The binder covers a patch of the target made of a β-strand and the loop leading into it, a nearby helix with charged side chains, and a leucine-rich tail. The target is a CDC48 N-terminal subdomain domain-containing protein from a Thermoplasmatota archaeon, possibly just one domain of it, and the binder is a nanobody. Every structure and binding outcome here is a computational prediction, not a measurement.

Target sequence: MKEEITLKVKKSPVESGGRVRVNNSIIEDLDMEDGDLIVVSSKNKDVLVSAYSDEMIEEDNISIRVKDRKKLGVEEEDEVEVRKHEKLLNKLL

Starting nanobody: QVQLQESGGGLVQPGGSLRLSCAASGSLSSVEGDGWYRQPPGKQREWVATIPNKVGLIYADSVKGRFAISRDNAKNTVYLQMNDLKPEDTAVYYCNAWEEDVRSWGQGTQVTVSS

Predicted structure:
């Protein structure tokens, strides 16, 4: 299976969802481009979101908006796993 | 969001059979890409089988010919029939379903294949 990265949640005050921000290093580590889809995983929920690089976000953090945090059931400093979303996986599901 | 509950696991001898069930709190007819994953001891969760609404049934190579996935929309339940079980099938089995951008997992049911 492909690479997964553990990150700590930082709460974004933005009420919407569908986007997360991560350090530039995460985009590089996952071999991605800005706007690409990732899967963010907590205990028993996965959420598909677009990921964007932001140098102001620390290397071990992920900034998650209100709606997505509610879907994931996570709070500040909780750990989540992130991985690049692959279209073949959608076909298998 | 949909809630999932697996059942039907247990201890079985090699060559035996089990039928797993995954009951949903909502209508499975509207949830696409239902499937089964398993997590063997000390390993990462791996894909087993999927029942997509549009393309038929898809299985991992390691279980083809032995496992069969099906859906009963009236009962909001997905089944995994497991035949000719082998020790390497020992794992916690999880069902999952996608609802738009959220994938939900059940809590898992233990399957142990041992003589």
């Amino acid at each position: 299976m492909k690479e997964e990265i553990t990150l700590k949640v930082k709460k974004s005050p933005v009420e919407s969802g569908g986007r997360v921000r991560v350090n530039n290093s995460i985009i590089e580590d996952l071999d991605m481009e800005d706007g690409d889809l990732i899967v963010v995983s907590s205990k028993n929920k996965d959420v598909l979101v677009s990921a964007y690089s932001d140098e102001m976000i620390e290397e071990d953090n992920i900034s998650i908006r209100v709606k997505d945090r509610k879907k994931l059931g996570v709070e500040e400093e909780d750990e989540v796993e992130v991985r690049k979303h692959e279209k073949l996986l959608n076909k298998l599901l | 969001q949909v809630q999932l509950q697996e059942s039907g696991g247990g201890l079985v001898q090699p060559g035996g059979s089990l039928r797993l069930s995954c009951a949903a709190s909502g209508s499975l007819s509207s949830v696409e890409g239902d499937g089964w994953y398993r997590q063997p001891p000390g390993k990462q969760r791996e894909w087993v089988a999927t029942i997509p609404n549009k393309v038929g049934l898809i299985y991992a190579d390691s279980v083809k010919g032995r496992f069969a996935i099906s859906r009963d929309n009236a009962k909001n339940t997905v089944y995994l029939q497991m035949n000719d079980l082998k020790p390497e099938d020992t794992a916690v089995y999880y069902c999952n379903a996608w609802e738009e951008d959220v994938r939900s997992w059940g809590q898992g049911t233990q399957v142990t294949v041992s003589s």

Residues are numbered sequentially along each chain, not by an antibody scheme. Each design makes one change to the current lead, which at first is the starting nanobody.

## Design 1: Trp98 to Phe

The binder's Trp98, in CDR3, packs against the target's Leu48. The predicted affinity with Phe trails that of the current lead. No reliable complex emerges, perhaps because the smaller ring covers less hydrophobic surface.

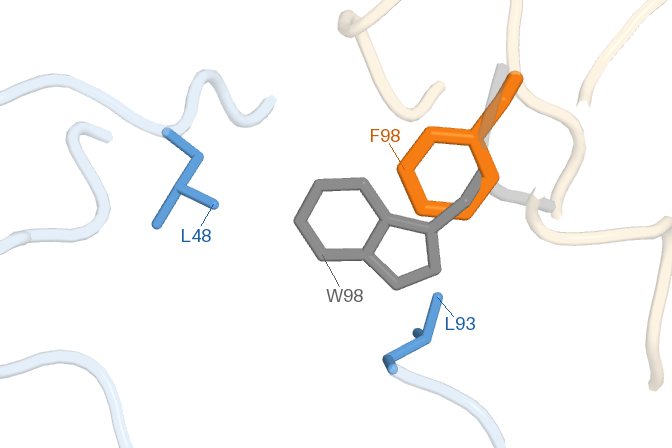
Trp98 to Phe near the target's Leu48 and Leu93, with the old side chain gray, the new one orange and target residues blue. Here and below, any dashes link polar atoms that lie close in one sampled model; only those that persist from model to model count as bonds in the text.

## Design 2: Gly33 to Val

Gly33, in the binder's CDR1, has no consistent contact with the target. In this model, Val appears to leave the nanobody worse at binding. Its placement becomes uncertain, which may mean that a side chain is hard to accommodate here.

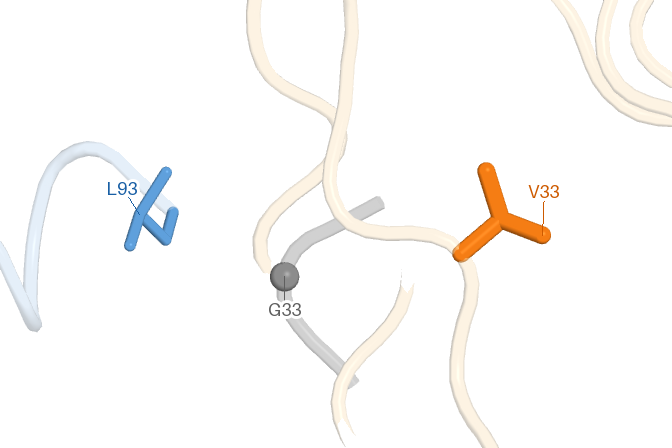
Gly33 to Val, laid onto the earlier design's pose, near the target's Leu93.

## Design 3: Asp101 to Gly

The binder's Asp101, in CDR3, pairs backbone to backbone with the target's Leu48. Its carboxylate forms a salt bridge with the target's Lys71 but also lies near the like-charged Asp68. Gly lowers the predicted affinity, and no dependable pose results. Dropping the side chain removes attraction along with repulsion, and probably loosens the loop.

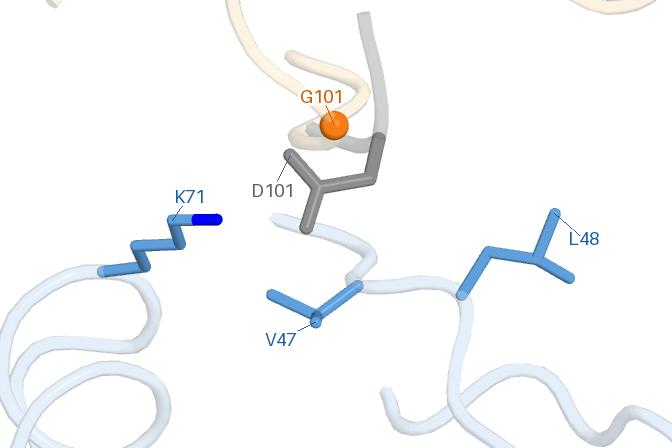
Asp101 to Gly, with the target's Val47, Leu48 and Lys71.

## Design 4: Asp101 to Asn

The same Asp101, between the target's Asp68 and Lys71, now becomes an amide. With this change, binding is expected to go up, and the design becomes the current lead.

Asn keeps the backbone pairing, packs against the target's Leu48, and hydrogen-bonds to that residue's backbone and to Lys71. The pose shifts, bringing the binder's Val55 and Ile58 onto the target's Leu89 and Leu92, respectively. A neutral amide likely suits this mixed-charge site because it can bond without repelling Asp68.

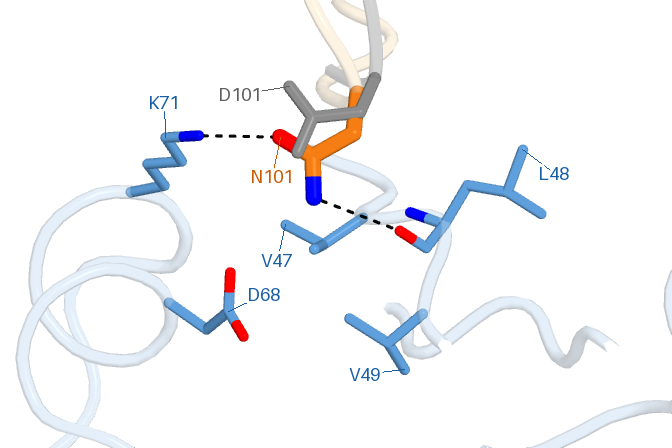
Asp101 to Asn among the target's Leu48, Asp68 and Lys71.

## Design 5: Ser104 to His

Ser104, in the binder's CDR3, hydrogen-bonds to the target's Lys45 and rests against it. With His, the binder likely ranks below the current lead. The prediction settles on no convincing complex, so the contacts offer no explanation.

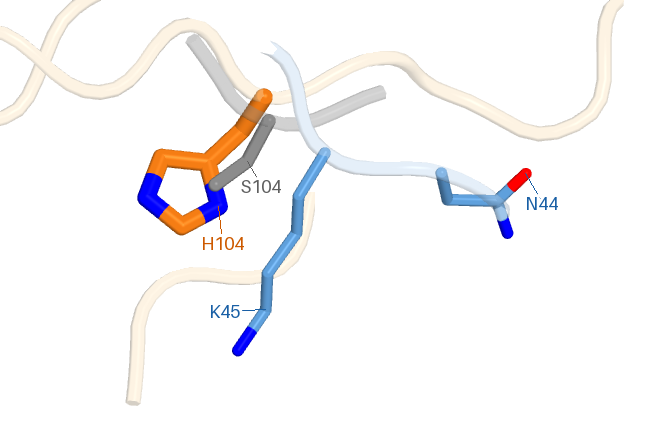
Ser104 to His beside the target's Asn44 and Lys45.

## Design 6: Arg103 to Phe

The binder's Arg103, in CDR3, meets the target's Asp46 through backbone pairing, packing and a salt bridge. Modelled binding is enhanced by Phe, and this design takes over as the current lead.

Phe keeps the backbone pairing and packs against the target's Leu92. As the pose shifts, the binder's Tyr37, Trp98 and Asn101 gain contacts with the target's Leu92, Leu93 and Asp68, respectively. The binder's Gln1 loses its hydrogen bonds to Lys45 and Lys71, and Thr50 leaves Leu88. Covering the tail's leucines seems to be worth more than an exposed salt bridge.

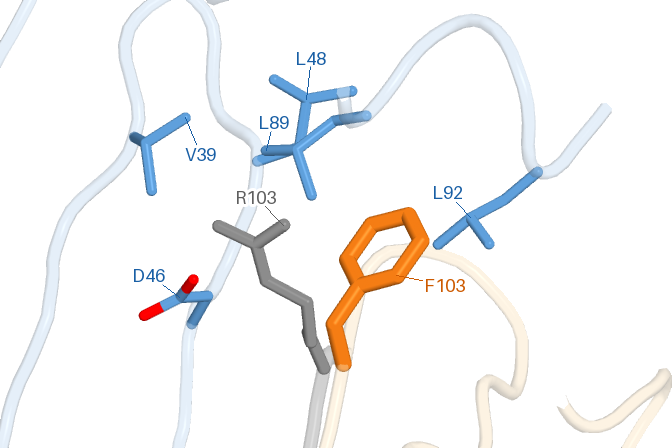
Arg103 to Phe, with the target's Asp46, Leu48, Leu89 and Leu92.

## Design 7: Asn96 to Arg

Asn96, in the binder's CDR3, lies against the target's Leu92. The computed affinity with Arg roughly equals that of the current lead, which stays in place. Arg only grazes the target's Leu92 and Leu93, and the binder's Tyr37 loses Leu92. One polar side chain is presumably no better a partner for leucine than another.

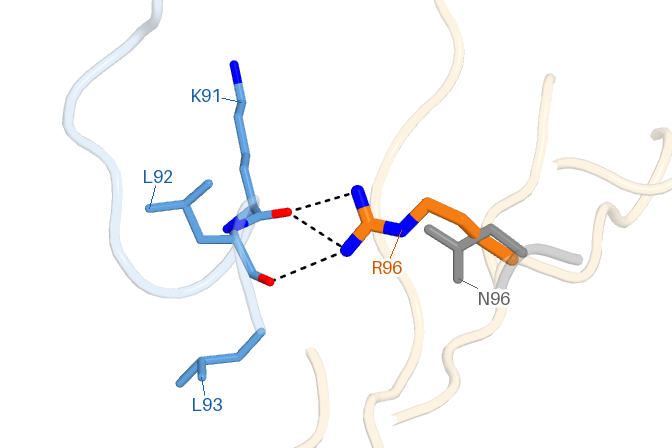
Asn96 to Arg near the target's Lys91, Leu92 and Leu93.

## Design 8: Asn101 to Gly

The binder's Asn101 pairs with and packs against the target's Leu48, and hydrogen-bonds to Asp68 and Lys71. Gly appears, in this model, to leave the nanobody much worse at binding. No trustworthy pose remains. Gly can still form backbone bonds, so the likely causes are the missing amide and added flexibility.

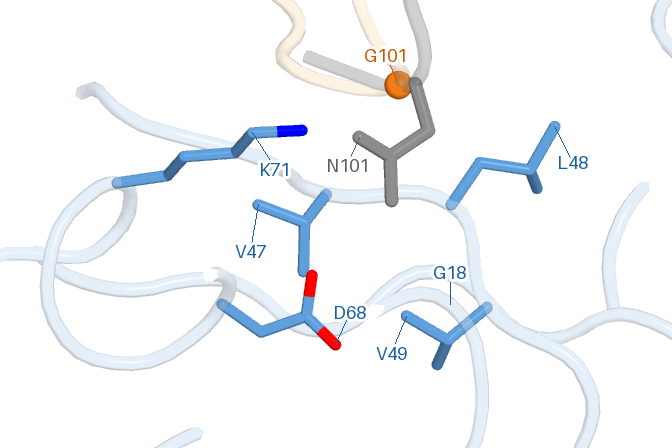
Asn101 to Gly, with the target's Leu48, Asp68 and Lys71.

## Design 9: Ser104 to Lys

The binder's Ser104 still offers its hydroxyl to the target's Lys45. Putting Lys here sharply lowers the predicted affinity. The complex can no longer be placed with confidence, and repulsion between the lysines is a plausible cause.

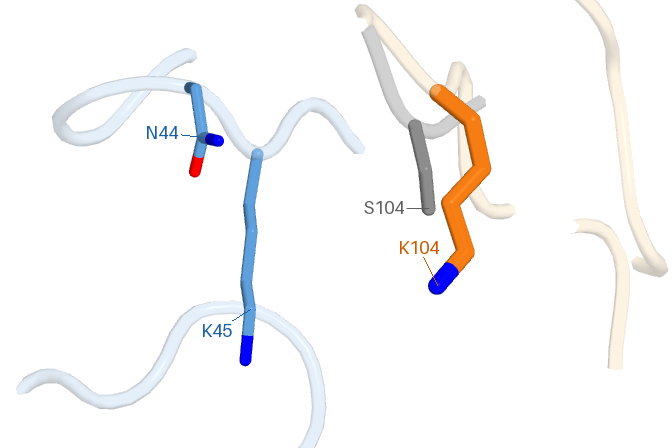
Ser104 to Lys next to the target's Asn44 and Lys45.

## Design 10: Asn101 to Pro

The binder's Asn101 links the backbone of the target's Leu48 with the helix residues Asp68 and Lys71. If Pro replaces it, binding is predicted to go down steeply. No credible pose is found. Pro has neither a backbone NH nor a polar side chain, so it probably disrupts both the strand pairing and the bonds to the helix.

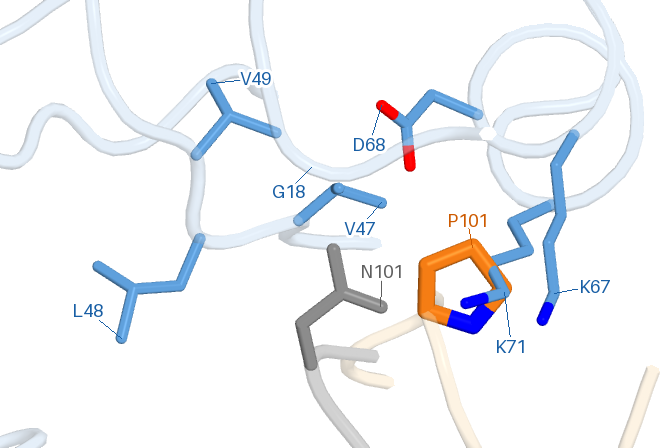
Asn101 to Pro, laid onto the earlier design's pose, near the target's Leu48, Asp68 and Lys71.

## Design 11: Trp98 to Phe

In the current lead, the binder's Trp98 packs against the target's Leu92 and Leu93. With Phe, the design likely ranks lower as a binder. The new ring touches the target's Leu48 and Leu93 but not Leu92. The binder's Tyr37 also loses Leu92, and Ser104 stops packing against the target's Lys45. The larger indole may be needed to hold the tail in position.

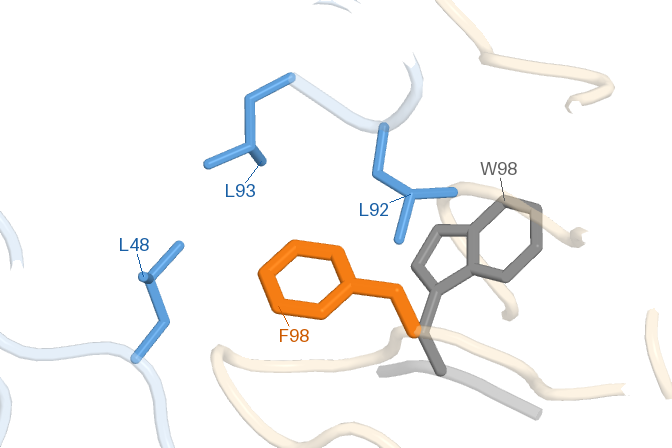
Trp98 to Phe among the target's Leu48, Leu92 and Leu93.

## Design 12: Ser104 to Trp

Here a large ring replaces the binder's Ser104, the hydrogen-bond partner of the target's Lys45. Modelled binding is essentially unaffected, and the current lead is kept.

Trp packs against Lys45 without the hydrogen bond. The binder's Val2 and Trp105 lose backbone bonds to the target's Lys45 and Asn44, and Trp98 leaves Leu93. The ring's packing may offset these losses. Bulk alone therefore seems unlikely to explain the His and Lys results.

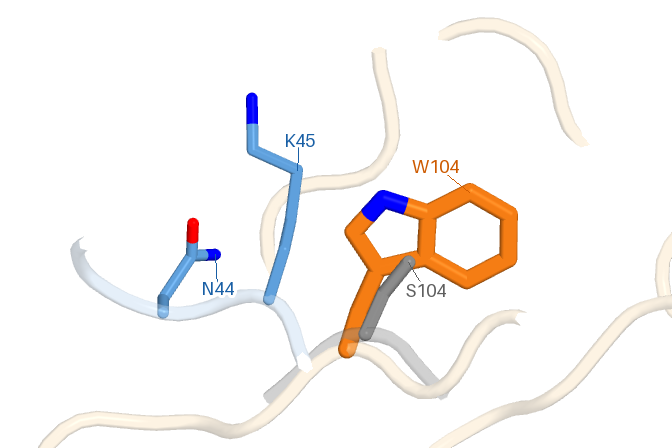
Ser104 to Trp alongside the target's Asn44 and Lys45.

## Design 13: Glu100 to Trp

Glu100, in the binder's CDR3, forms salt bridges with the target's Lys67 and Lys71. The predicted affinity conferred by Trp falls short of the current lead's. Trp packs against the target's Gly17, Gly18 and Lys67, while the binder's Asn101 loses its bond to Lys71. This positively charged spot apparently prefers an acid to extra packing.

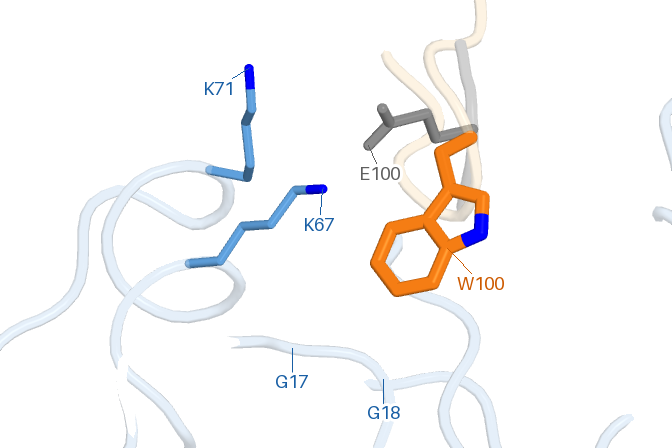
Glu100 to Trp, with the target's Gly17, Gly18, Lys67 and Lys71.

## Design 14: Asn96 to Ile

The binder's Asn96 presents a polar amide to the target's Leu92. In this model, Ile appears to leave the nanobody far better at binding, and the design becomes the current lead.

Ile packs against the same leucine, and the binder's Trp98 loses touch with the target's Leu93, so the gain does not come from new partners. More likely, a branched hydrocarbon matches Leu92 better than Asn or Arg and avoids burying a polar group.

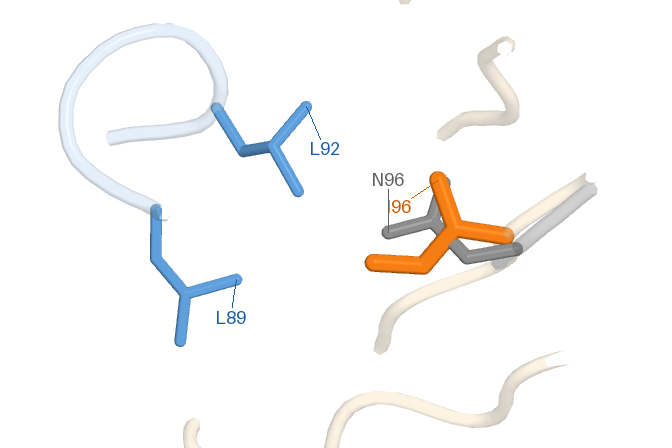
Asn96 to Ile near the target's Leu89 and Leu92.

## Design 15: Gly33 to Ser

The binder's Gly33 still makes no lasting contact with the target. Ser greatly lowers the predicted affinity.

It does hydrogen-bond to the backbone of the target's Leu92, and the binder's Tyr37, Thr50 and Trp98 gain contacts with Leu89, Lys91 and Leu48, respectively. However, packing is lost between Trp98 and the target's Leu92, Asn101 and its Leu48, and Val102 and its Val47. Together with the Val result, this suggests that even a small side chain here disturbs the fit of CDR3.

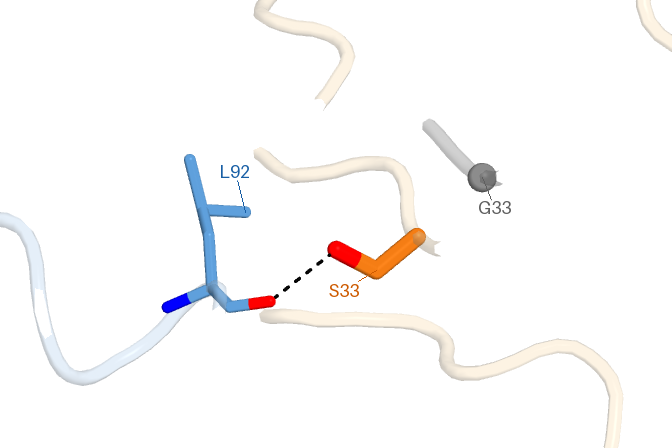
Gly33 to Ser beside the target's Leu92.

## Design 16: Pro52 to Trp

Pro52, in the binder's CDR2, has no regular partner on the target. If it becomes Trp, binding is expected to go down. The ring only brushes the target's Lys91 and Leu92, and the binder's Glu100 loses its salt bridge to Lys67. The added bulk seems to unsettle the interface while burying little.

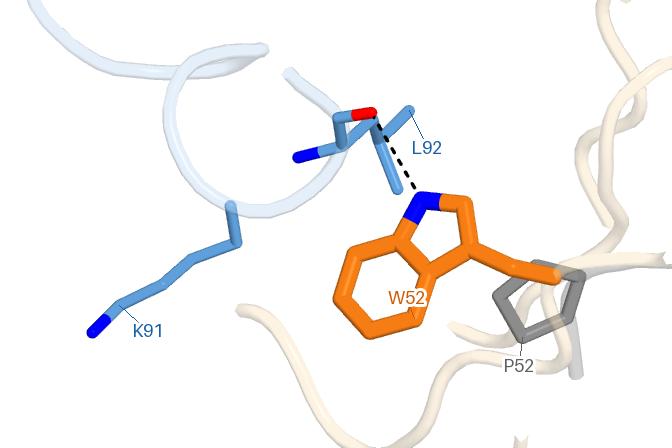
Pro52 to Trp near the target's Lys91 and Leu92.

## Design 17: Asn101 to Gly

With Ile96 in place, the binder's Asn101 still engages the target's Leu48, Asp68 and Lys71. With Gly, the binder likely ranks far below the current lead. Again no reliable pose appears, suggesting that a better match to the tail cannot replace this anchor.

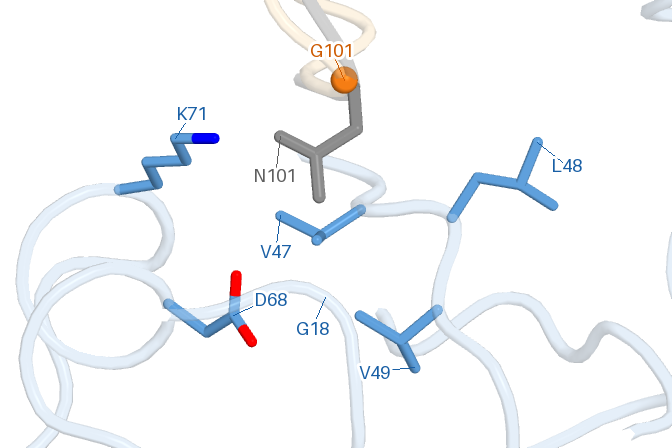
Asn101 to Gly, shown with the target's Val47, Leu48, Asp68 and Lys71.

## Design 18: Trp98 to Phe

The binder's Trp98 now packs against only Leu92 of the target. Computed binding is diminished by Phe, which meets the target's Leu48 and Leu93 instead.

The binder's Tyr37 and Thr50 gain contacts with the tail, but Gln1, Arg45 and Glu100 lose theirs with the target's Lys45, Leu88 and Lys67, respectively. As before, the smaller ring seems to seat the binder less well.

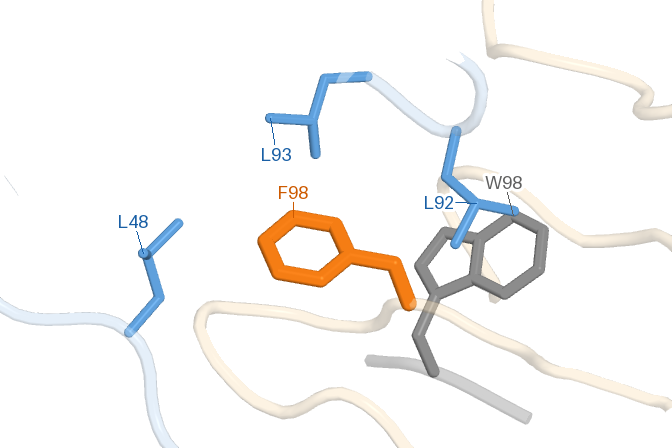
Trp98 to Phe, with the target's Leu48, Leu92 and Leu93.

## Design 19: Val102 to Thr

Val102, in the binder's CDR3, packs against the target's Val47 and Lys71. The predicted affinity with Thr trails the current lead's by a wide margin, and no well-defined complex is obtained. Thr has nearly the shape of Val, so the likely problem is a hydroxyl in a nonpolar contact.

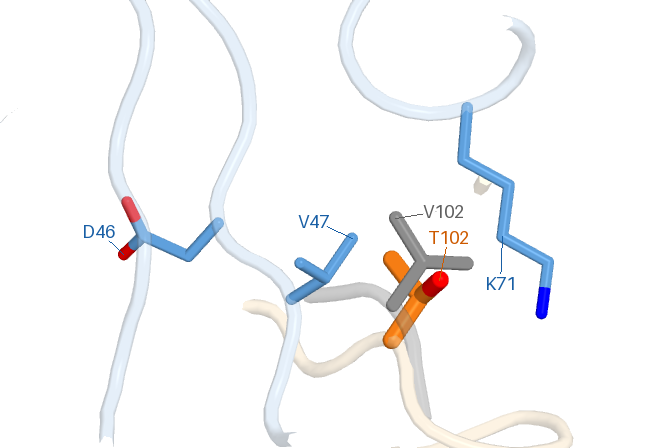
Val102 to Thr near the target's Asp46, Val47 and Lys71.

## The resulting binder

Design 14 is the best overall, carrying Asp101 to Asn, Arg103 to Phe and Asn96 to Ile. It is predicted to bind far better than the starting nanobody, though confidence in its modelled interface is only moderate.

Final nanobody: QVQLQESGGGLVQPGGSLRLSCAASGSLSSVEGDGWYRQPPGKQREWVATIPNKVGLIYADSVKGRFAISRDNAKNTVYLQMNDLKPEDTAVYYCIAWEENVFSWGQGTQVTVSS

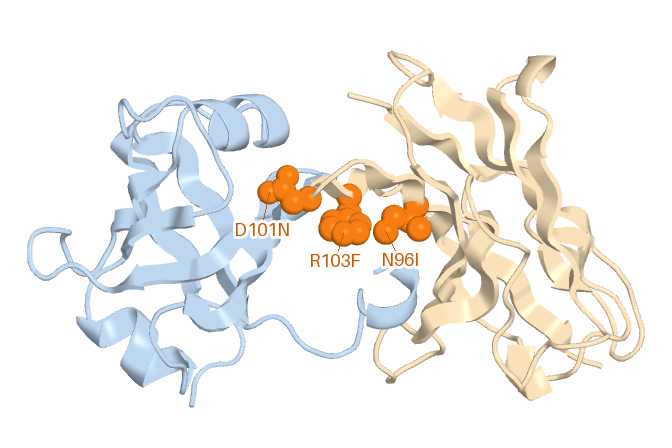
The whole final complex, with the target pale blue, the binder pale orange and the side chains that differ from the start as orange spheres.

## What this target wants

The predictions favor a binder that runs along the target's strand, with its residues 101, 103 and 105 pairing backbone to backbone with the target's Leu48, Asp46 and Asn44. Facing the helix, they favor an acid at binder position 100 for the target's Lys67 and Lys71, a neutral amide at 101 between Asp68 and Lys71, and nonpolar Val at 102 against Val47.

The tail is best met by hydrophobic side chains. The binder's Ile96, Trp98, Phe103 and framework Tyr37 all gather on the target's Leu92, and Phe103 also reaches Leu89 and Leu93.

The predictions argue against Gly or Pro at binder position 101, Thr at 102, Phe at 98, and Trp at 52 or 100. Position 33 is best left as Gly. At 104, beside the target's Lys45, they accept Ser or Trp but disfavor His and especially Lys.